Mutations in a minibinder against a bacterial phage-related protein

Target, a bacterial phage-related protein: MAGAPREVEIQIRLICALDAVYQAAHTKCDIIRAMNGEDKPLVWLHGEVKTPPFTPAARFETGLLLRQLQQGENLGMPHSRPMPSIGKRCHELRVRDENKNWRIMLRIDDDAIIIAEVFNKTTRETPQSVIDNCGRRLNKFDADSEEKTNESSQT

Starting binder: MRLDRRLFAFAPESLEELRATRPHVRRVLRSDDEGRRRVALEFLAPFGRRLGERAADPFAEFIRELRER

Folding the sequences together gives this model.
């Protein structure tokens, strides 16, 4: 008895808070965006998240996870799993869609979130070709970044 | 390689998309995960302003429907 009324009250408060936040956010939206610090950028080596083929709900969920990573949050199962087979700091984001299981393969660096692949996982294990391609793309990105840094230092 | 900082590329872009996304958004907003709730509200905040400039305010309708459930 006491537990059920409290849970309902919490749900009502969340709905009312959403309404109040919408009104405040509509007024403060530009100020909040201008005050947002320099979050980690997304660096897309390969892949994209668009509708189609993502449903709008899956696209939204993907955005939530990526934004949390940009802000420095640690994510775990069921949303994120380490992928040491790709390399250090590599993870897979996991997004369920209608008839698809999206995976976003990425590396979390101090200064960026680097997306190496976006694919629909249809097998129990990650295909070795995906692992190899992710490793190759990240290695190329690191080599290009090191070369650019060396050029700036020498000049 | 693409550098992208756009937050709102992932948000609903129309009333139809908002309605299709509504069951999932409601689930996120009712979850225990404060980080997910905060980001969801960030994504939704400018939606009503963008659509309100061209059409009826579907964000207010979405909030009203959410409160009824």
């Amino acid at each position: 008895m006491a537990g059920a009324p409290r849970e309902v009250e919490i749900q009502i408060r969340l709905i009312c808070a959403l309404d109040a936040v919408y009104q405040a956010a509509h007024t403060k939206c530009d100020i909040i965006r201008a005050m947002n610090g320099e979050d980690k950028p997304l660096v897309w080596l390969h892949g994209e998240v668009k509708t189609p083929p993502f449903t709008p709900a899956a696209r939204f969920e993907t955005g939530l996870l990526l934004r949390q990573l940009q802000q420095g949050e640690n994510l775990g199962m069921p949303h994120s799993r380490p992928m040491p087979s790709i390399g250090k700091r590599c993870h897979e984001l996991r997004v369920r869609d209608e008839n698809k299981n999206w995976r976003i393969m990425l590396r979390i660096d101090d200064d960026a979130i680097i997306i190496a692949e976006v694919f629909n996982k249809t097998t129990r294990e990650t295909p070795q070709s995906v692992i190899d391609n992710c490793g190759r793309r990240l290695n190329k990105f690191d080599a290009d970044s090191e070369e650019k840094t060396n050029e700036s230092s020498q000049t | 390689m693409r550098l992208d900082r756009r937050l709102f590329a992932f948000a609903p872009e129309s009333l139809e998309e908002l309605r299709a996304t509504r069951p999932h958004v409601r689930r996120v907003l009712r979850s225990d995960d404060e980080g997910r709730r905060r980001v969801a509200l960030e994504f939704l905040a400018p939606f009503g302003r963008r659509l309100g400039e061209r059409a009826a305010d579907p964000f207010a309708e979405f909030i009203r429907e959410l409160r009824e459930r």

All structures and binding effects described here were predicted by computation, and none was measured.

Step 1. H24F in the binder gave a likely better binder than the starting design. His24, in helix 2, had lain against target Glu61 and hydrogen-bonded to it. In a shifted pose, Phe24 gave up that bond but covered target Ala57, Phe60, Glu61 and Leu64. The larger nonpolar ring probably suited this mostly hydrophobic helical face, and the variant became the current lead.

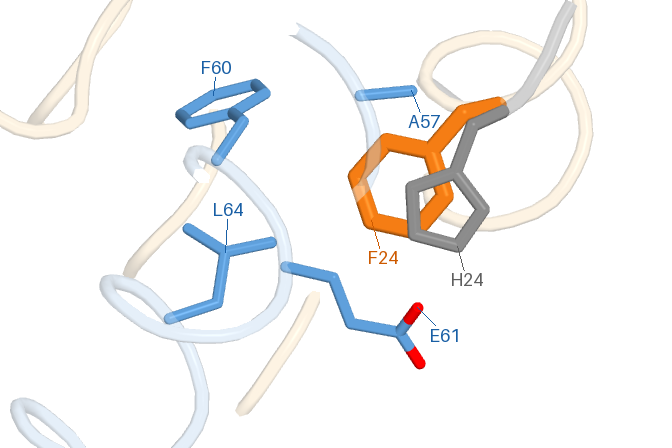
H24F beside target Ala57, Phe60, Glu61 and Leu64, with the old side chain gray, the new one orange and target residues blue. Only one of the repeated predictions is pictured each time, with dashes for its possible hydrogen bonds; the text counts only contacts that most of the models share.

Step 2. The binder was changed by E13R, and predicted binding was enhanced. Loop residue Glu13 had only grazed target Arg59, whereas Arg13 packed against it, and binder Ala11 gained contact with target Phe60. The added packing may have outweighed repulsion between the two arginines. The mutation was kept.

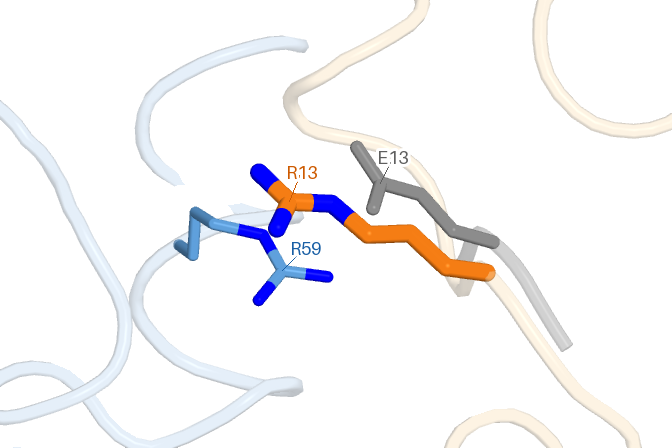
E13R beside target Arg59.

Step 3. Predicted binding strength for the A11L variant was lower than for the current lead. Like Ala11, Leu11 touched target Phe60 and made a backbone hydrogen bond to target Arg59. However, the pose moved, and neighboring binder Phe10 lost its backbone hydrogen bonds to both residues. The bulkier side chain probably displaced the loop, so Ala11 stayed.

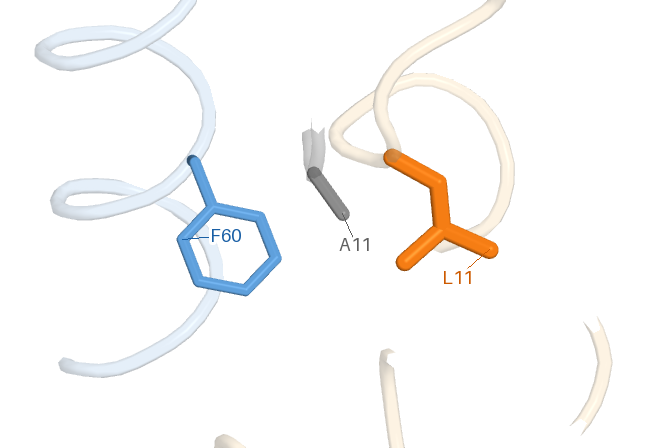
A11L beside target Phe60.

Step 4. The variant carrying R6E, A11L and T21A had far lower predicted affinity than the current lead. Binder position 6, previously without lasting contact, now touched target Leu42 and hydrogen-bonded to Trp44. Leu11 kept the alanine's contacts, while Ala21 in helix 2 retained target Ala57 but lost Pro56. Binder Arg2 and Leu3 also left target Trp44 and Pro41. The loss could not be assigned to one mutation, and none was kept.

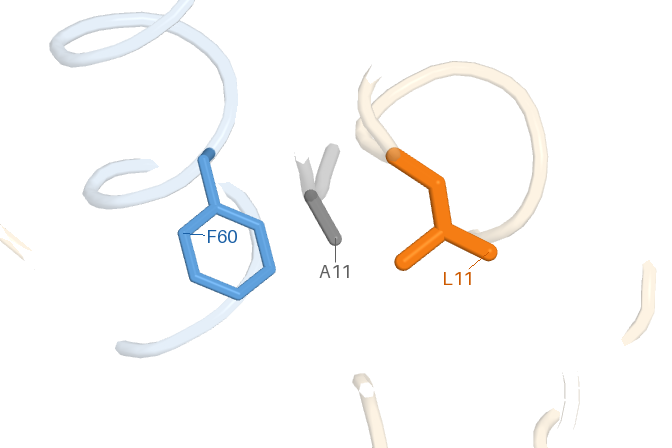
A11L beside target Phe60.

Step 5. With L7R and F24H, the binder was predicted to bind far less tightly than the current lead. Leu7 in helix 1 had rested on target Leu42, Leu66 and Arg67. Arg7 lost both leucines and formed a salt bridge with target Asp30, but lay close to the like charges of Arg33 and Arg67. His24 regained the hydrogen bond to target Glu61 and lost Leu64. Both mutations gave up hydrophobic contact, a plausible cause, and both were dropped.

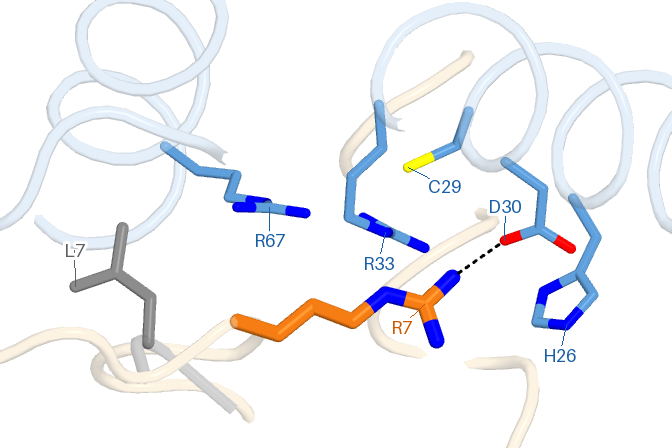
L7R beside target His26, Cys29, Asp30, Arg33 and Arg67.

Step 6. A9M, G48P and D57E together gave a likely better binder than the current lead. Met9 kept the backbone hydrogen bond from Ala9 to target Arg59. Binder positions 48, in helix 3, and 57, in helix 4, had no lasting target contact before or after. The pose shifted, but the contacts did not explain the gain. All three mutations were carried forward.

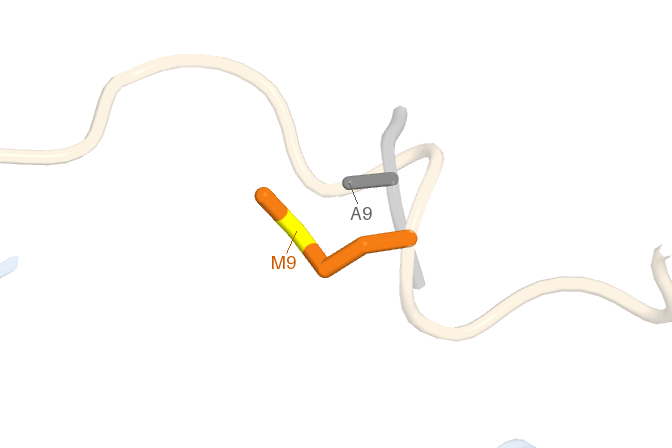
A9M, with no target residue near enough to be drawn.

Step 7. The binder was changed by M1S and R49E, which enhanced predicted binding. N-terminal Met1 had touched target Val43, Leu45 and Phe141, whereas Ser1 made no persistent contact. Position 49 in helix 3 stayed clear of the target with either charge. The methionine's contacts thus appeared dispensable, although the source of the gain was unclear. Both mutations entered the current lead.

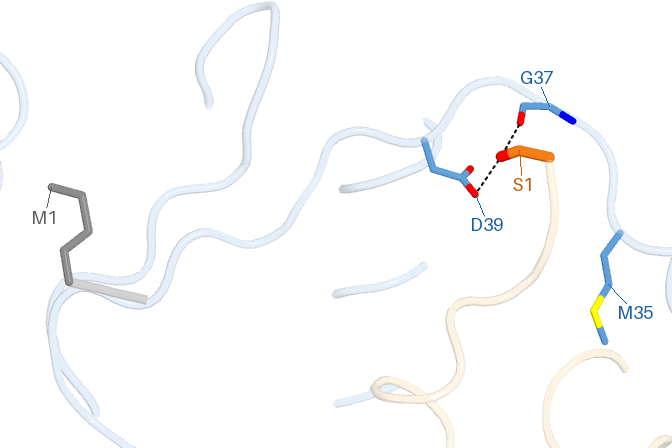
M1S beside target Met35, Gly37 and Asp39.

Step 8. Binding strength for the R6E and I63E variant was predicted to be lower than for the current lead. Unlike Arg6, Glu6 engaged the target, through a salt bridge with Arg67 and a hydrogen bond to Gln70. Ile63 in helix 4 had packed against target Leu18, but Glu63 merely brushed Leu14. Binder Phe10 also lost its backbone bond to target Phe60. The new polar contacts apparently did not repay these losses, and the pair was discarded.

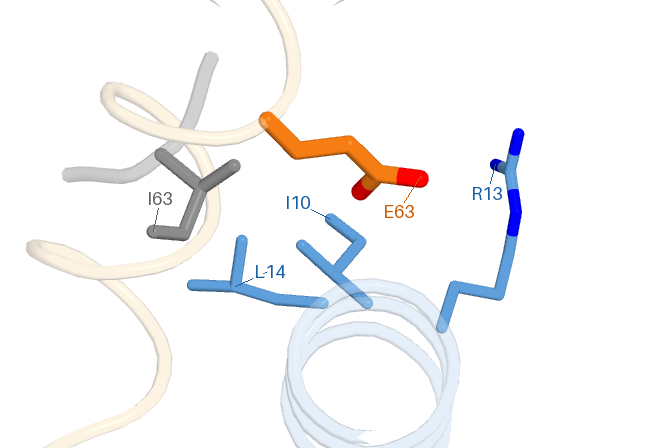
I63E beside target Ile10, Arg13 and Leu14.

Step 9. The I63E variant had far lower predicted affinity than the current lead. Glu63 lost target Leu18 and found no stable partner, while binder Phe10 again lost its backbone bond to target Phe60. A carboxylate is probably a poor match for this nonpolar site, and Ile63 was retained. The milder loss in step 8 suggested that R6E had partly compensated there.

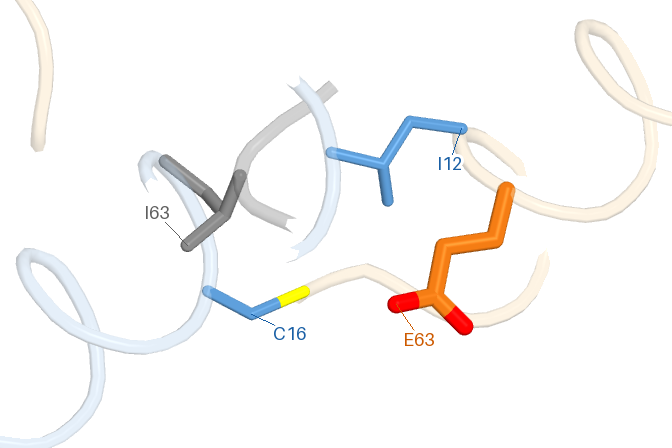
I63E beside target Ile12 and Cys16.

Step 10. With M9A and R67E, the binder was predicted to bind about as tightly as the current lead. Ala9 preserved the hydrogen bond to target Arg59, as expected for a backbone interaction. In helix 4, binder Arg67 had skimmed target Gln11, and Glu67 similarly skimmed Ile10 and Gln11. Neither side chain seemed critical, and the lead was unchanged.

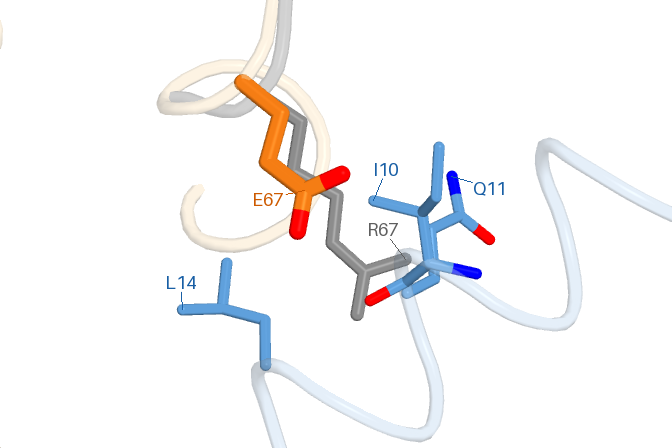
R67E beside target Ile10, Gln11 and Leu14.

Step 11. A11L in the updated binder gave a likely poorer binder than the current lead. Leu11 kept the backbone bond to target Arg59, but binder Phe10 lost its backbone bonds to target Arg59 and Phe60, as in step 3. The repetition supported a need for a small residue here, and Ala11 remained.

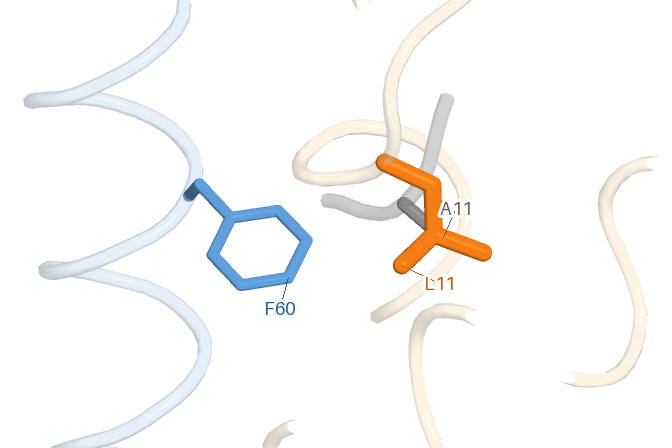
A11L beside target Phe60.

Step 12. The binder was changed by F59L, and predicted binding was impaired. Neither side chain at this helix 4 position held a target contact, yet the pose shifted and binder Ile63 and Leu3 left target Leu18 and Arg67, respectively. The aromatic ring may have helped position helix 4, and it was retained.

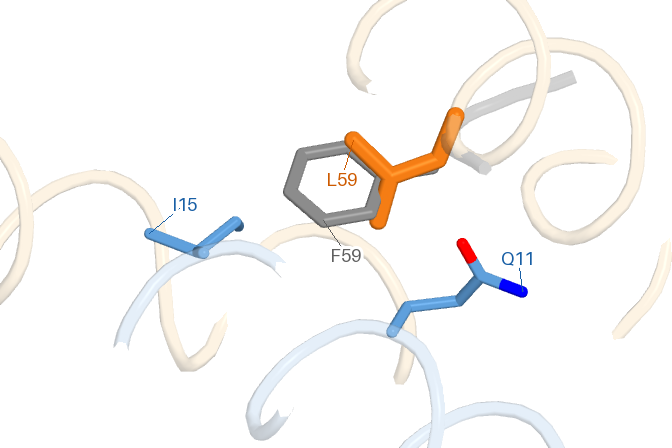
F59L beside target Gln11 and Ile15.

Step 13. Predicted binding strength for the P48G variant was far lower than for the current lead. Neither residue had a sustained target contact, but the reversion separated binder Ile63 from target Leu18. Proline restricts the backbone whereas glycine frees it, so Pro48 may have fixed a useful shape in helix 3. It was kept, and this result pointed to it as a contributor in step 6.

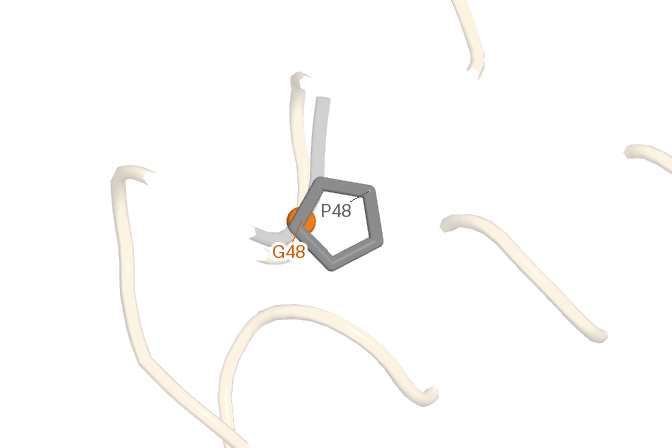
P48G, with no target residue near enough to be drawn.

Step 14. The variant carrying A40K, E49A and F59L had far lower predicted affinity than the current lead. Ala40 in helix 3 had sat against target Leu64, while binder Glu49 and Phe59 had no regular target partners. The variant could not be placed reliably, so its contacts were unknown. A long, charged lysine may have crowded the Leu64 site, but F59L was already unfavorable alone. None was adopted.

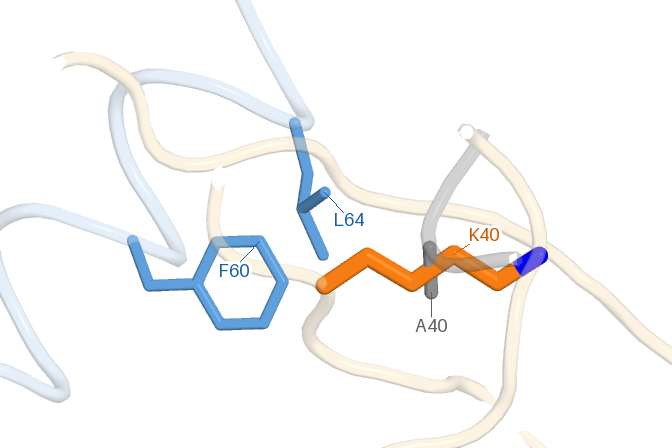
A40K, laid onto the earlier pose, beside target Phe60 and Leu64.

Step 15. With F62L, the binder was predicted to bind less tightly than the current lead. This helix 4 position had no lasting target contact in either form, but binder Val28 lost target Leu64 and binder Ile63 lost target Leu18. The smaller side chain perhaps weakened the packing that aligned the helices. Phe62 stayed.

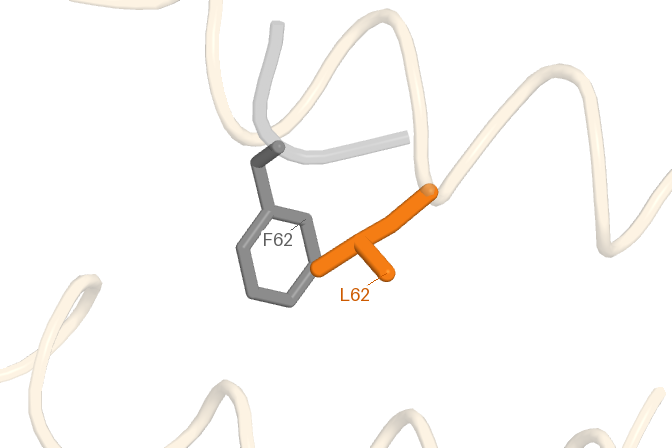
F62L, with no target residue near enough to be drawn.

Step 16. L66Y in the binder gave a likely far poorer binder than the current lead. Neither Leu66 nor Tyr66, in helix 4, engaged the target consistently. The pose shifted and binder Leu3 left target Arg67, which hardly explained so large a loss. The bigger, more polar ring may have disturbed the binder's own packing, and it was not kept.

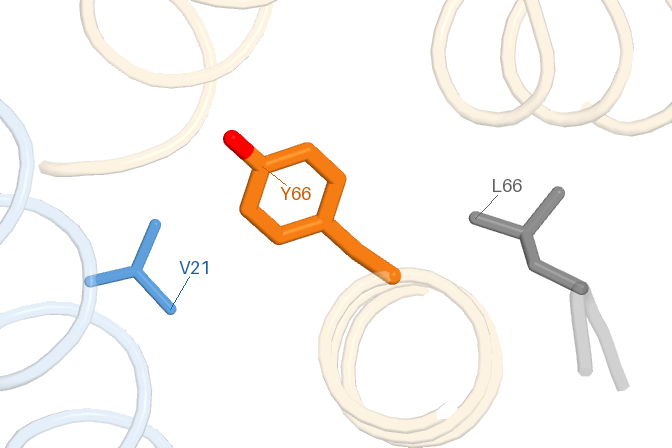
L66Y beside target Val21.

The best design was the lead from step 7, carrying M1S, A9M, E13R, H24F, G48P, R49E and D57E. It was predicted to bind far better than the starting design, with a confidently modelled interface.

Final binder: SRLDRRLFMFAPRSLEELRATRPFVRRVLRSDDEGRRRVALEFLAPFPERLGERAAEPFAEFIRELRER

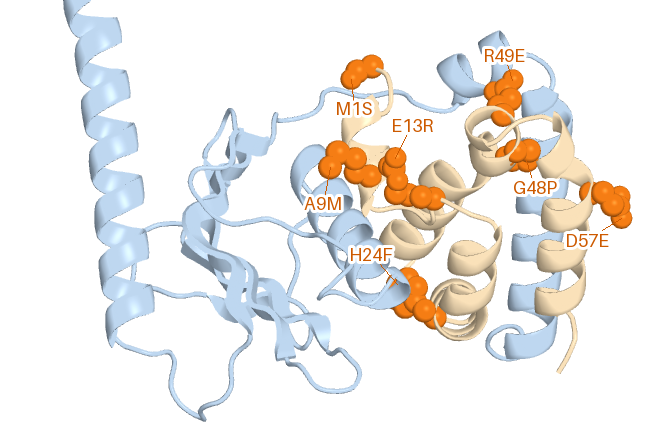
The final complex, with the target pale blue, the binder pale orange and side chains that differ from the start as orange spheres.

Overall, the predictions favored nonpolar coverage of the target helix around Phe60 and Leu64, supplied by aromatic binder Phe24 and Phe43 and by smaller Pro12, Val25, Val28, Val39, Ala40 and Leu44. Binder Phe10 lay against target Trp44, Val49 and Leu66, and the backbone of binder residues 9 to 11 hydrogen-bonded to target Arg59, with a small alanine preferred at 11. Hydrophobic Leu41 and Ile63 of the binder covered target Leu18. Around these contacts, binder Glu17, Glu42 and Arg38 formed salt bridges with target Arg59, Arg67 and Glu73, respectively, although these were not tested by mutation.

The predictions also favored keeping binder Pro48, Phe59, Phe62 and Leu66, which probably acted through the binder's shape. They disfavored leucine at 11, glycine at 48 and glutamate at 63 and, less certainly because other mutations accompanied them, positive charges at 7 and 40.